# Fitting a minibinder to a phage coil-containing protein

How can a binder cover an oily patch while satisfying the polar groups around it? The target, a coil-containing protein from unclassified Caudoviricetes, poses this problem with helices that expose aromatic and aliphatic side chains beside charged ones.

Target sequence, possibly one domain of the protein: MQTTTWQQFYKSFLQVLETTPSYRLGQHFMNMFIYDTSEFTCDEVCKGLWNKTGDQAFTQCFEVINKYQWDVENLPLVNRSK

Starting minibinder, 93 residues: SYLEEFIKILEKKGKTAEKIEEEVKEVIELAKKYAKKGNKLVKHIALFAEILILYFKIRGYDGSPFLSFNEVKKDPKARKKLKKLLKEWKELN

Computed backbone of the complex, before any changes:
Amino acid sequence: MQTTTWQQFYKSFLQVLETTPSYRLGQHFMNMFIYDTSEFTCDEVCKGLWNKTGDQAFTQCFEVINKYQWDVENLPLVNRSK
Amino acid sequence: SYLEEFIKILEKKGKTAEKIEEEVKEVIELAKKYAKKGNKLVKHIALFAEILILYFKIRGYDGSPFLSFNEVKKDPKARKKLKKLLKEWKELN
């Protein structure tokens, strides 16, 4: 299982934001860590996160981390191989 | 706030100010580069990283996991800067 850190998560977000100004923090979090991004079937703690950015996105990302008891130094990357 | 909870996690891991600064250096550099575009989210990320570094530097003087104003009085310049950054954090949230 591949992992990343909270620092790499922020770094990669800023790198995408450079070329895609509309990219959202909540979208990035779900792309990296959440297998089911569907608004109707995703875990309740992830509801609405895809469309959030700013403070609300930061807060909800941490709620997800806390619910799953993830280590911010070893965040489990979702496997999106074809 | 998630800032306080994040600090508690890093404290339990035994992080030092020097380690934190090393880990967030690239994040700060990227955030400062993009802050010129006026992006509020980029400013928020930069401020988060700067608060972490300064908080752990100040704690290194007294060993407390969370600062009171009495605990920071030994370094008044750092205390003033941290108070300013925390005010900016509240305004962005």

Each candidate adds mutations to the best design so far, called the reference, and is compared with it. All structures and changes in binding are predictions, not measurements.

## 1. K15G/E26D

What happens when the binder takes on K15G/E26D?

Result: Predicted affinity is far lower. In the reference, binder K15, in a loop, forms a salt bridge with target E73, and binder E26, on helix 2, forms one with target K11. Removing one side chain and shortening the other may disrupt both, but the new complex cannot be modelled reliably.

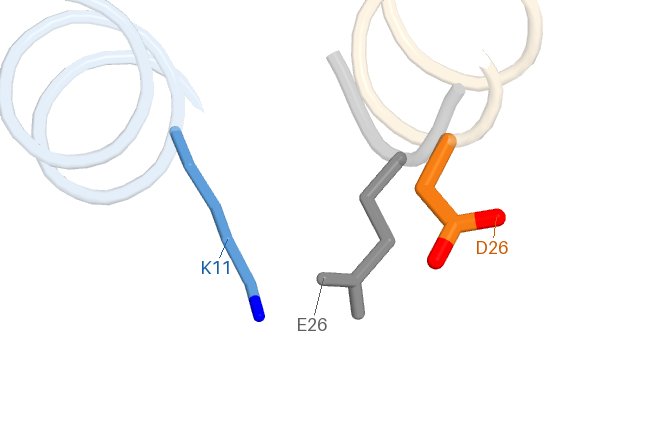
E26D beside target K11, overlaid on the reference pose, with the old side chain gray, the new one orange and the target blue. In every panel, a dashed line is a polar contact in that particular model; some don't hold up in repeat predictions, and the text doesn't count them.

## 2. K13S/L47I

How does K13S/L47I compare?

Result: This candidate has much lower predicted affinity, and its placement is uncertain. Binder K13, on helix 1, pairs with target D71 and rests against E73, whereas binder L47 makes no lasting contact. Losing the positive charge is the likelier cause.

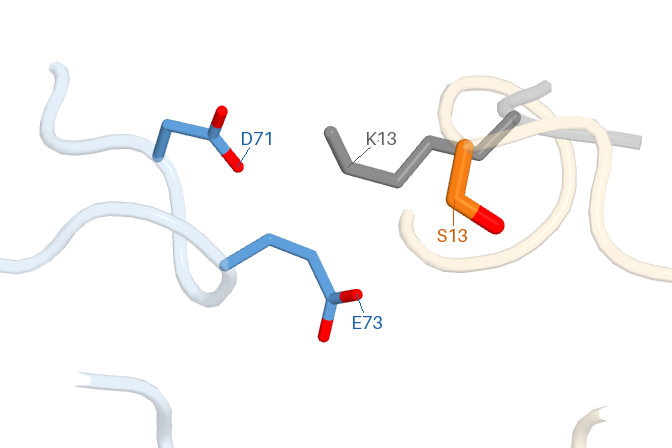
K13S near target D71 and E73, overlaid on the reference pose.

## 3. K15I/L30V

What do the branched side chains of K15I/L30V do?

Result: Predicted affinity falls sharply, with no dependable binding geometry. Isoleucine cannot replace the salt bridge to target E73, and valine may fall short of target L14, which binder L30 covers from helix 2.

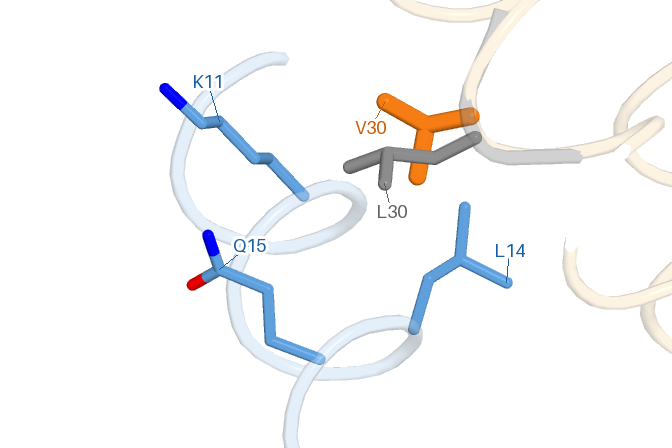
L30V with target K11, L14 and Q15, overlaid on the reference pose.

## 4. K15R/E26A

What follows from K15R/E26A?

Result: Predicted affinity is again far lower. Arginine could in principle still pair with target E73, so suspicion falls on alanine, which cannot pair with target K11. The modelled complex is too uncertain to confirm this.

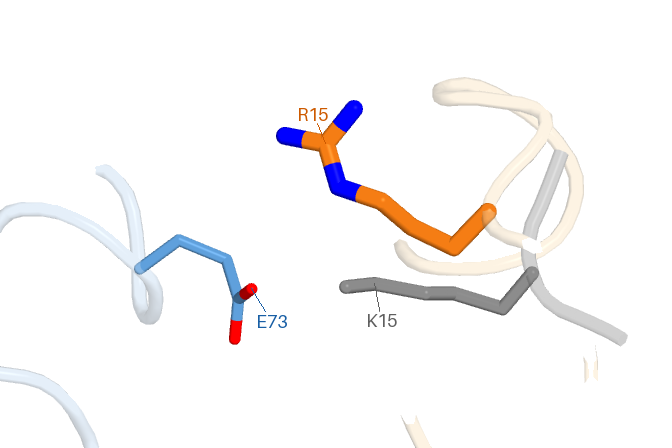
K15R beside target E73, overlaid on the reference pose.

## 5. Y2I/L30Y

How does Y2I/L30Y, removing one ring and adding another, fare?

Result: The loss in predicted affinity is large, and no clear pose emerges. Binder Y2, on helix 1, lies against target F58 and F62, rings that isoleucine may cover poorly. Tyrosine at binder position 30 might also crowd target L14.

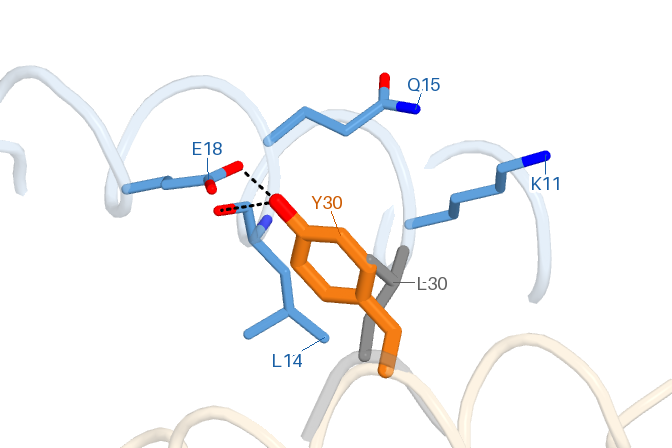
L30Y among target K11, L14, Q15 and E18.

## 6. Y34T/N39F

What is the effect of Y34T/N39F?

Result: Predicted affinity is much lower, with the binder's position unresolved. Binder Y34, on helix 2, leans on target E18 and hydrogen-bonds to it, a reach threonine probably lacks. Binder N39, in a loop, only grazes target L17 in the reference.

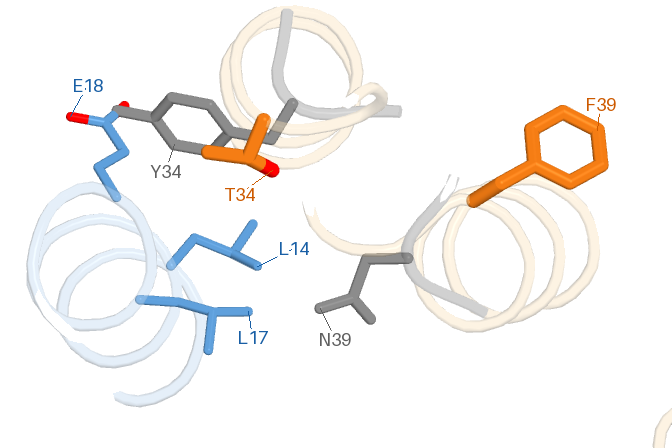
Y34T/N39F with target L14, L17 and E18.

## 7. E26P/F48L

How does the binder respond to E26P/F48L?

Result: Predicted affinity drops steeply, leaving no trustworthy pose. Proline gives up the charge facing target K11 and may distort binder helix 2. On helix 3, leucine replaces a ring that sits against target W6 and Y10. Either could be responsible.

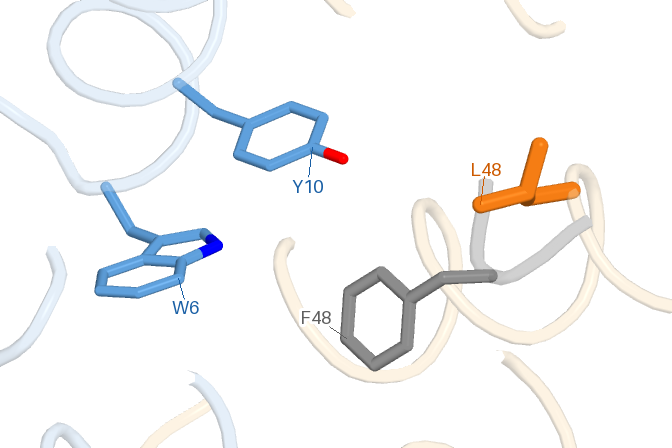
F48L beside target W6 and Y10.

## 8. F6L/V24N

Where does F6L/V24N stand?

Result: Predicted affinity is about unchanged, and the mutations are not kept. Binder F6, on helix 1, touches target W6, F62 and V72, while leucine retains only V72. On helix 2, binder position 24 leaves target W6 and just brushes Q7. Binder F48 and L52 also lose W6, but a new salt bridge from binder K13 to target E73 may compensate.

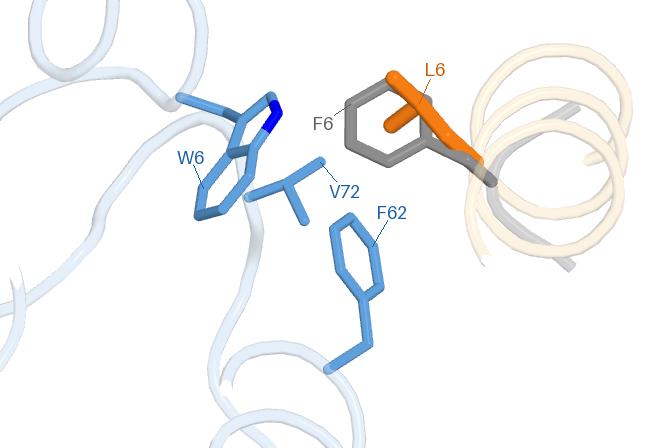
F6L with target W6, F62 and V72.

## 9. E23S/N93H

What comes of E23S/N93H?

Result: Predicted affinity is far lower, and the docking is doubtful. Binder E23, on helix 2, hydrogen-bonds to target Q7, and the binder's terminal N93 meets target D55. Disturbing these contacts may outweigh any relief of repulsion between binder E23 and target E73.

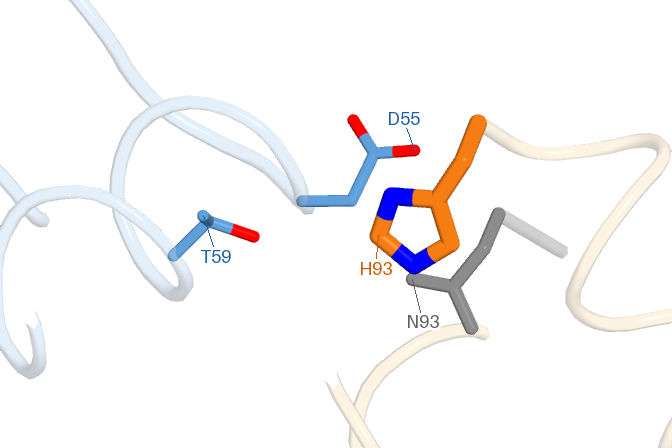
N93H near target D55 and T59.

## 10. V24Y/W89Y

What do the two tyrosines of V24Y/W89Y do?

Result: Predicted affinity is far higher, and this candidate replaces the starting design as the reference. Binder position 24 shifts from target W6 to Q7, while Y89, on helix 4, lightly touches target F58 where tryptophan had no stable contact. Target F58 also exchanges binder L41 and I45 for F48. The helices may seat better, but neither mutation can be credited alone.

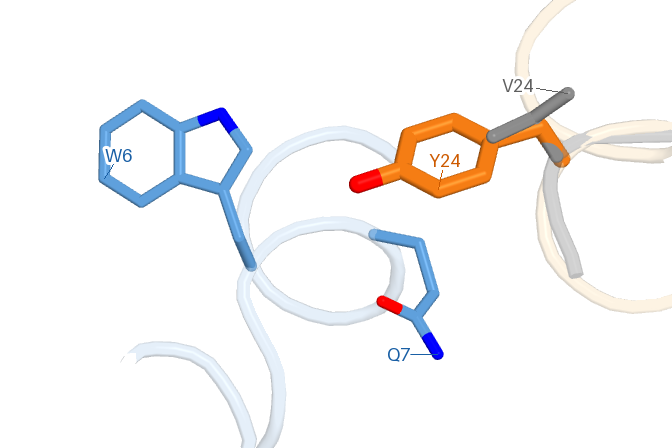
V24Y beside target W6 and Q7.

## 11. L41E

What happens when L41E puts a charge on helix 3?

Result: Predicted affinity is higher, so the mutation is carried forward. Leucine contacts target F13, L25 and G54. Glutamate keeps F13, adds T53 and hydrogen-bonds to the backbone of L25 and G54. This spot appears to suit a carbon stem tipped with hydrogen-bond acceptors.

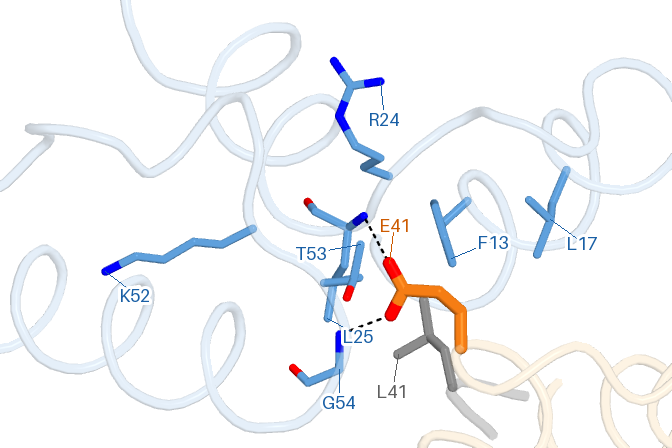
L41E with target residues including F13, L25, T53 and G54.

## 12. F6V/Y24Q

How does F6V/Y24Q compare with this reference?

Result: Much lower predicted affinity comes with an unreliable pose. The binder loses both the ring against target W6, F62 and V72 and the ring against Q7. Since candidate 8 tolerates having neither, the cost may depend on the particular replacements or on giving up candidate 10's gain.

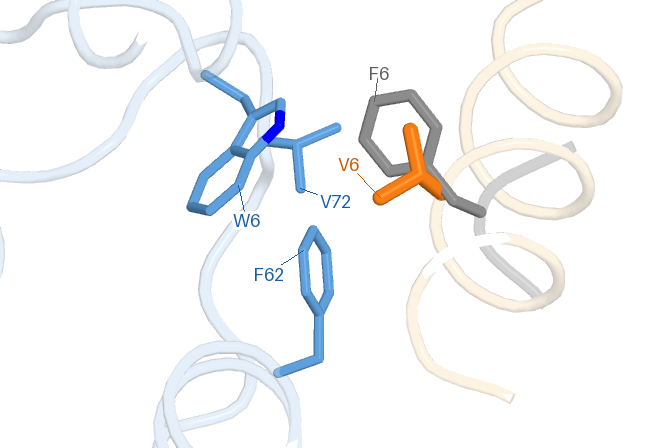
F6V among target W6, F62 and V72.

## 13. N39F

What does N39F do by itself?

Result: Predicted affinity holds roughly level, and the reference stays. Phenylalanine settles against target L17 and P21, which asparagine only skims, but losses elsewhere, including the hydrogen bond from binder N93 to target D55, may offset this. In hindsight, Y34T looks the likelier problem in candidate 6, although the background differs.

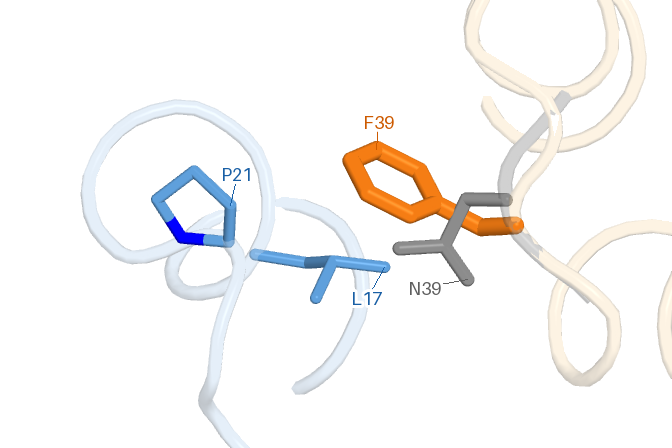
N39F beside target L17 and P21.

## 14. Y2E/I45L

What is the outcome of Y2E/I45L?

Result: Predicted affinity is far lower. Binder position 2 keeps target F58 and T59 but loses F62 and E63, whereas position 45, on helix 3, still meets target Y10, F13 and L14. Glutamate is the likelier cause, since it removes a ring and may repel target E63.

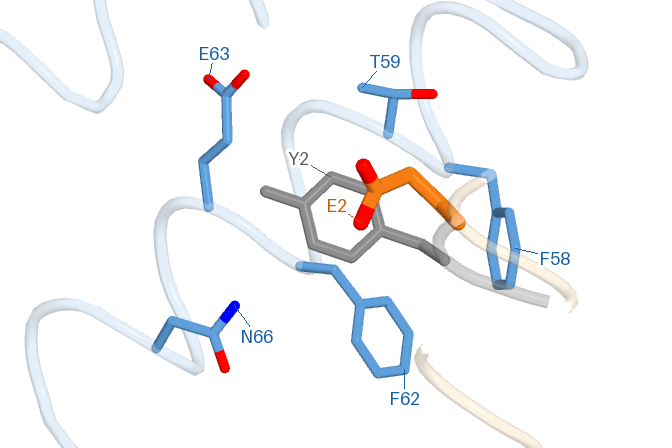
Y2E with target F58, T59, F62, E63 and N66.

## 15. L3A/K13L

How does helix 1 take L3A/K13L?

Result: Predicted affinity falls a long way. Binder position 3 hardly reaches target F58 before or after. Leucine at position 13 still touches target E73 but forfeits the salt bridges to D71 and E73. As in candidate 2, this acidic loop seems to favor a positive partner.

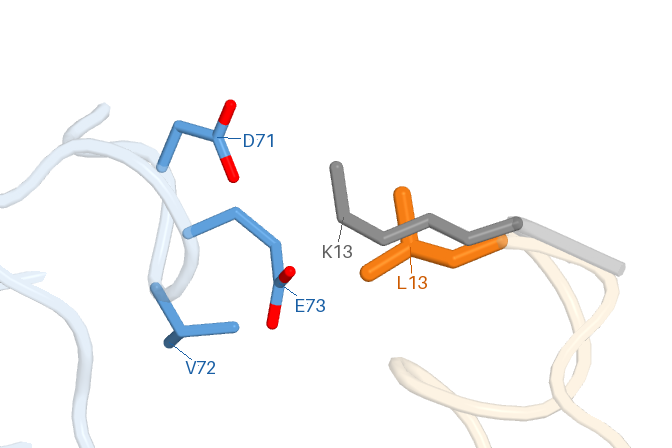
K13L near target D71, V72 and E73.

## 16. E5L/A31L

What do the two leucines of E5L/A31L change?

Result: Higher predicted affinity makes this the new reference. On helix 2, binder L31 presses against target L14, which alanine scarcely reaches. On helix 1, binder position 5 leaves target F62 and only grazes N66. Fuller nonpolar cover of L14 is a plausible explanation, though the mutations are not tested separately.

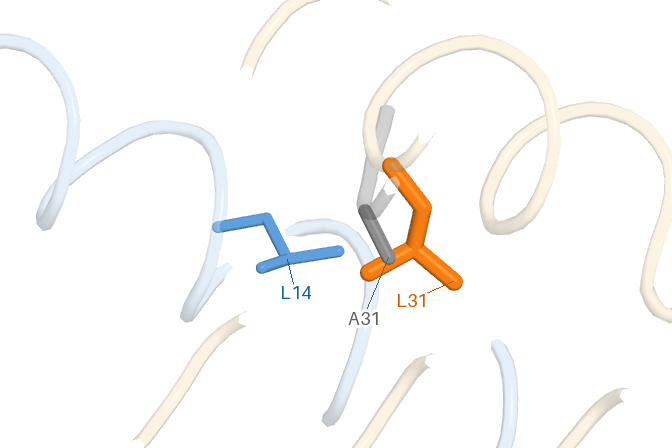
A31L beside target L14.

## 17. Y34L/H44A

Where does Y34L/H44A leave the design?

Result: Its predicted affinity is much lower. Binder L34 keeps target E18 and adds L14 and L17, but alanine on helix 3 abandons histidine's contacts with target G54, D55 and F58. Binder Y2, F6 and E41 also lose some packing. The gap at position 44 may matter most, though the missing tyrosine could contribute.

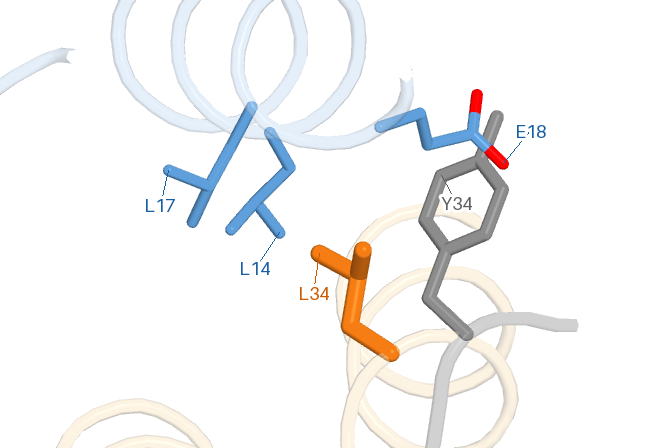
Y34L with target L14, L17 and E18.

## 18. F48W/N93R

How do the larger side chains of F48W/N93R fare?

Result: Predicted affinity is far lower, without a credible bound arrangement. Tryptophan may overfill the space that binder F48 occupies among target W6, Y10 and F58. Arginine, despite its complementary charge, may not reproduce the hydrogen bond from binder N93 to the backbone of target D55.

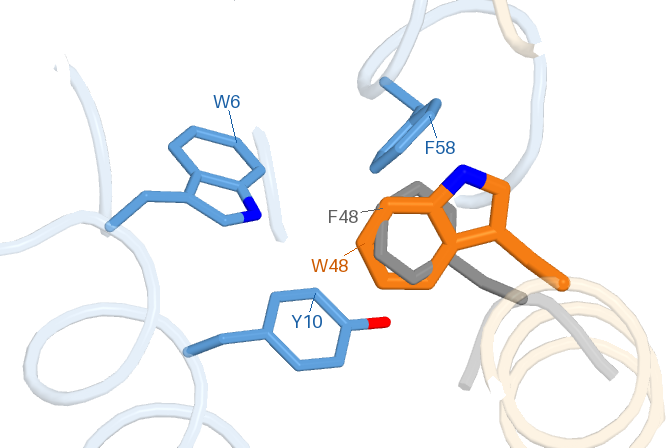
F48W among target W6, Y10 and F58.

## What this target wants

The best design is candidate 16, carrying E5L/V24Y/A31L/L41E/W89Y. Its predicted affinity is far higher than that of the starting design, and its interface is modelled with confidence.

Final sequence: SYLELFIKILEKKGKTAEKIEEEYKEVIELLKKYAKKGNKEVKHIALFAEILILYFKIRGYDGSPFLSFNEVKKDPKARKKLKKLLKEYKELN

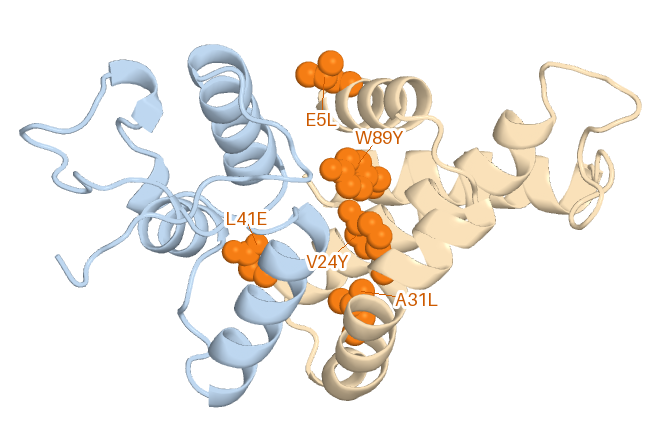
The final complex, with the target pale blue, the binder pale orange and side chains that differ from the start as orange spheres.

The predictions favor an aromatic core, with binder Y2, F6 and F48 covering target W6, Y10, F58 and F62. Alongside it, aliphatic binder V27, L30, L31 and I45 cover the helix face around target Y10 and L14, while binder Y24 and Y34 rest on target Q7 and E18.

Around that core, they favor matched polar groups: binder K13 and K15 at the target's acidic D71 and E73, binder E26 at target K11, and binder H44, Y89 and N93 around target D55. Glutamate at binder position 41, accepting hydrogen bonds from the target backbone, is the only gain traced to a single mutation.

The warnings come from paired mutations and are therefore less certain. The predictions argue against removing salt-bridge partners, placing an acid at binder position 2, trimming Y34 or H44, or resizing F48. Extra hydrophobic contact alone, as at binder position 39, need not raise predicted affinity.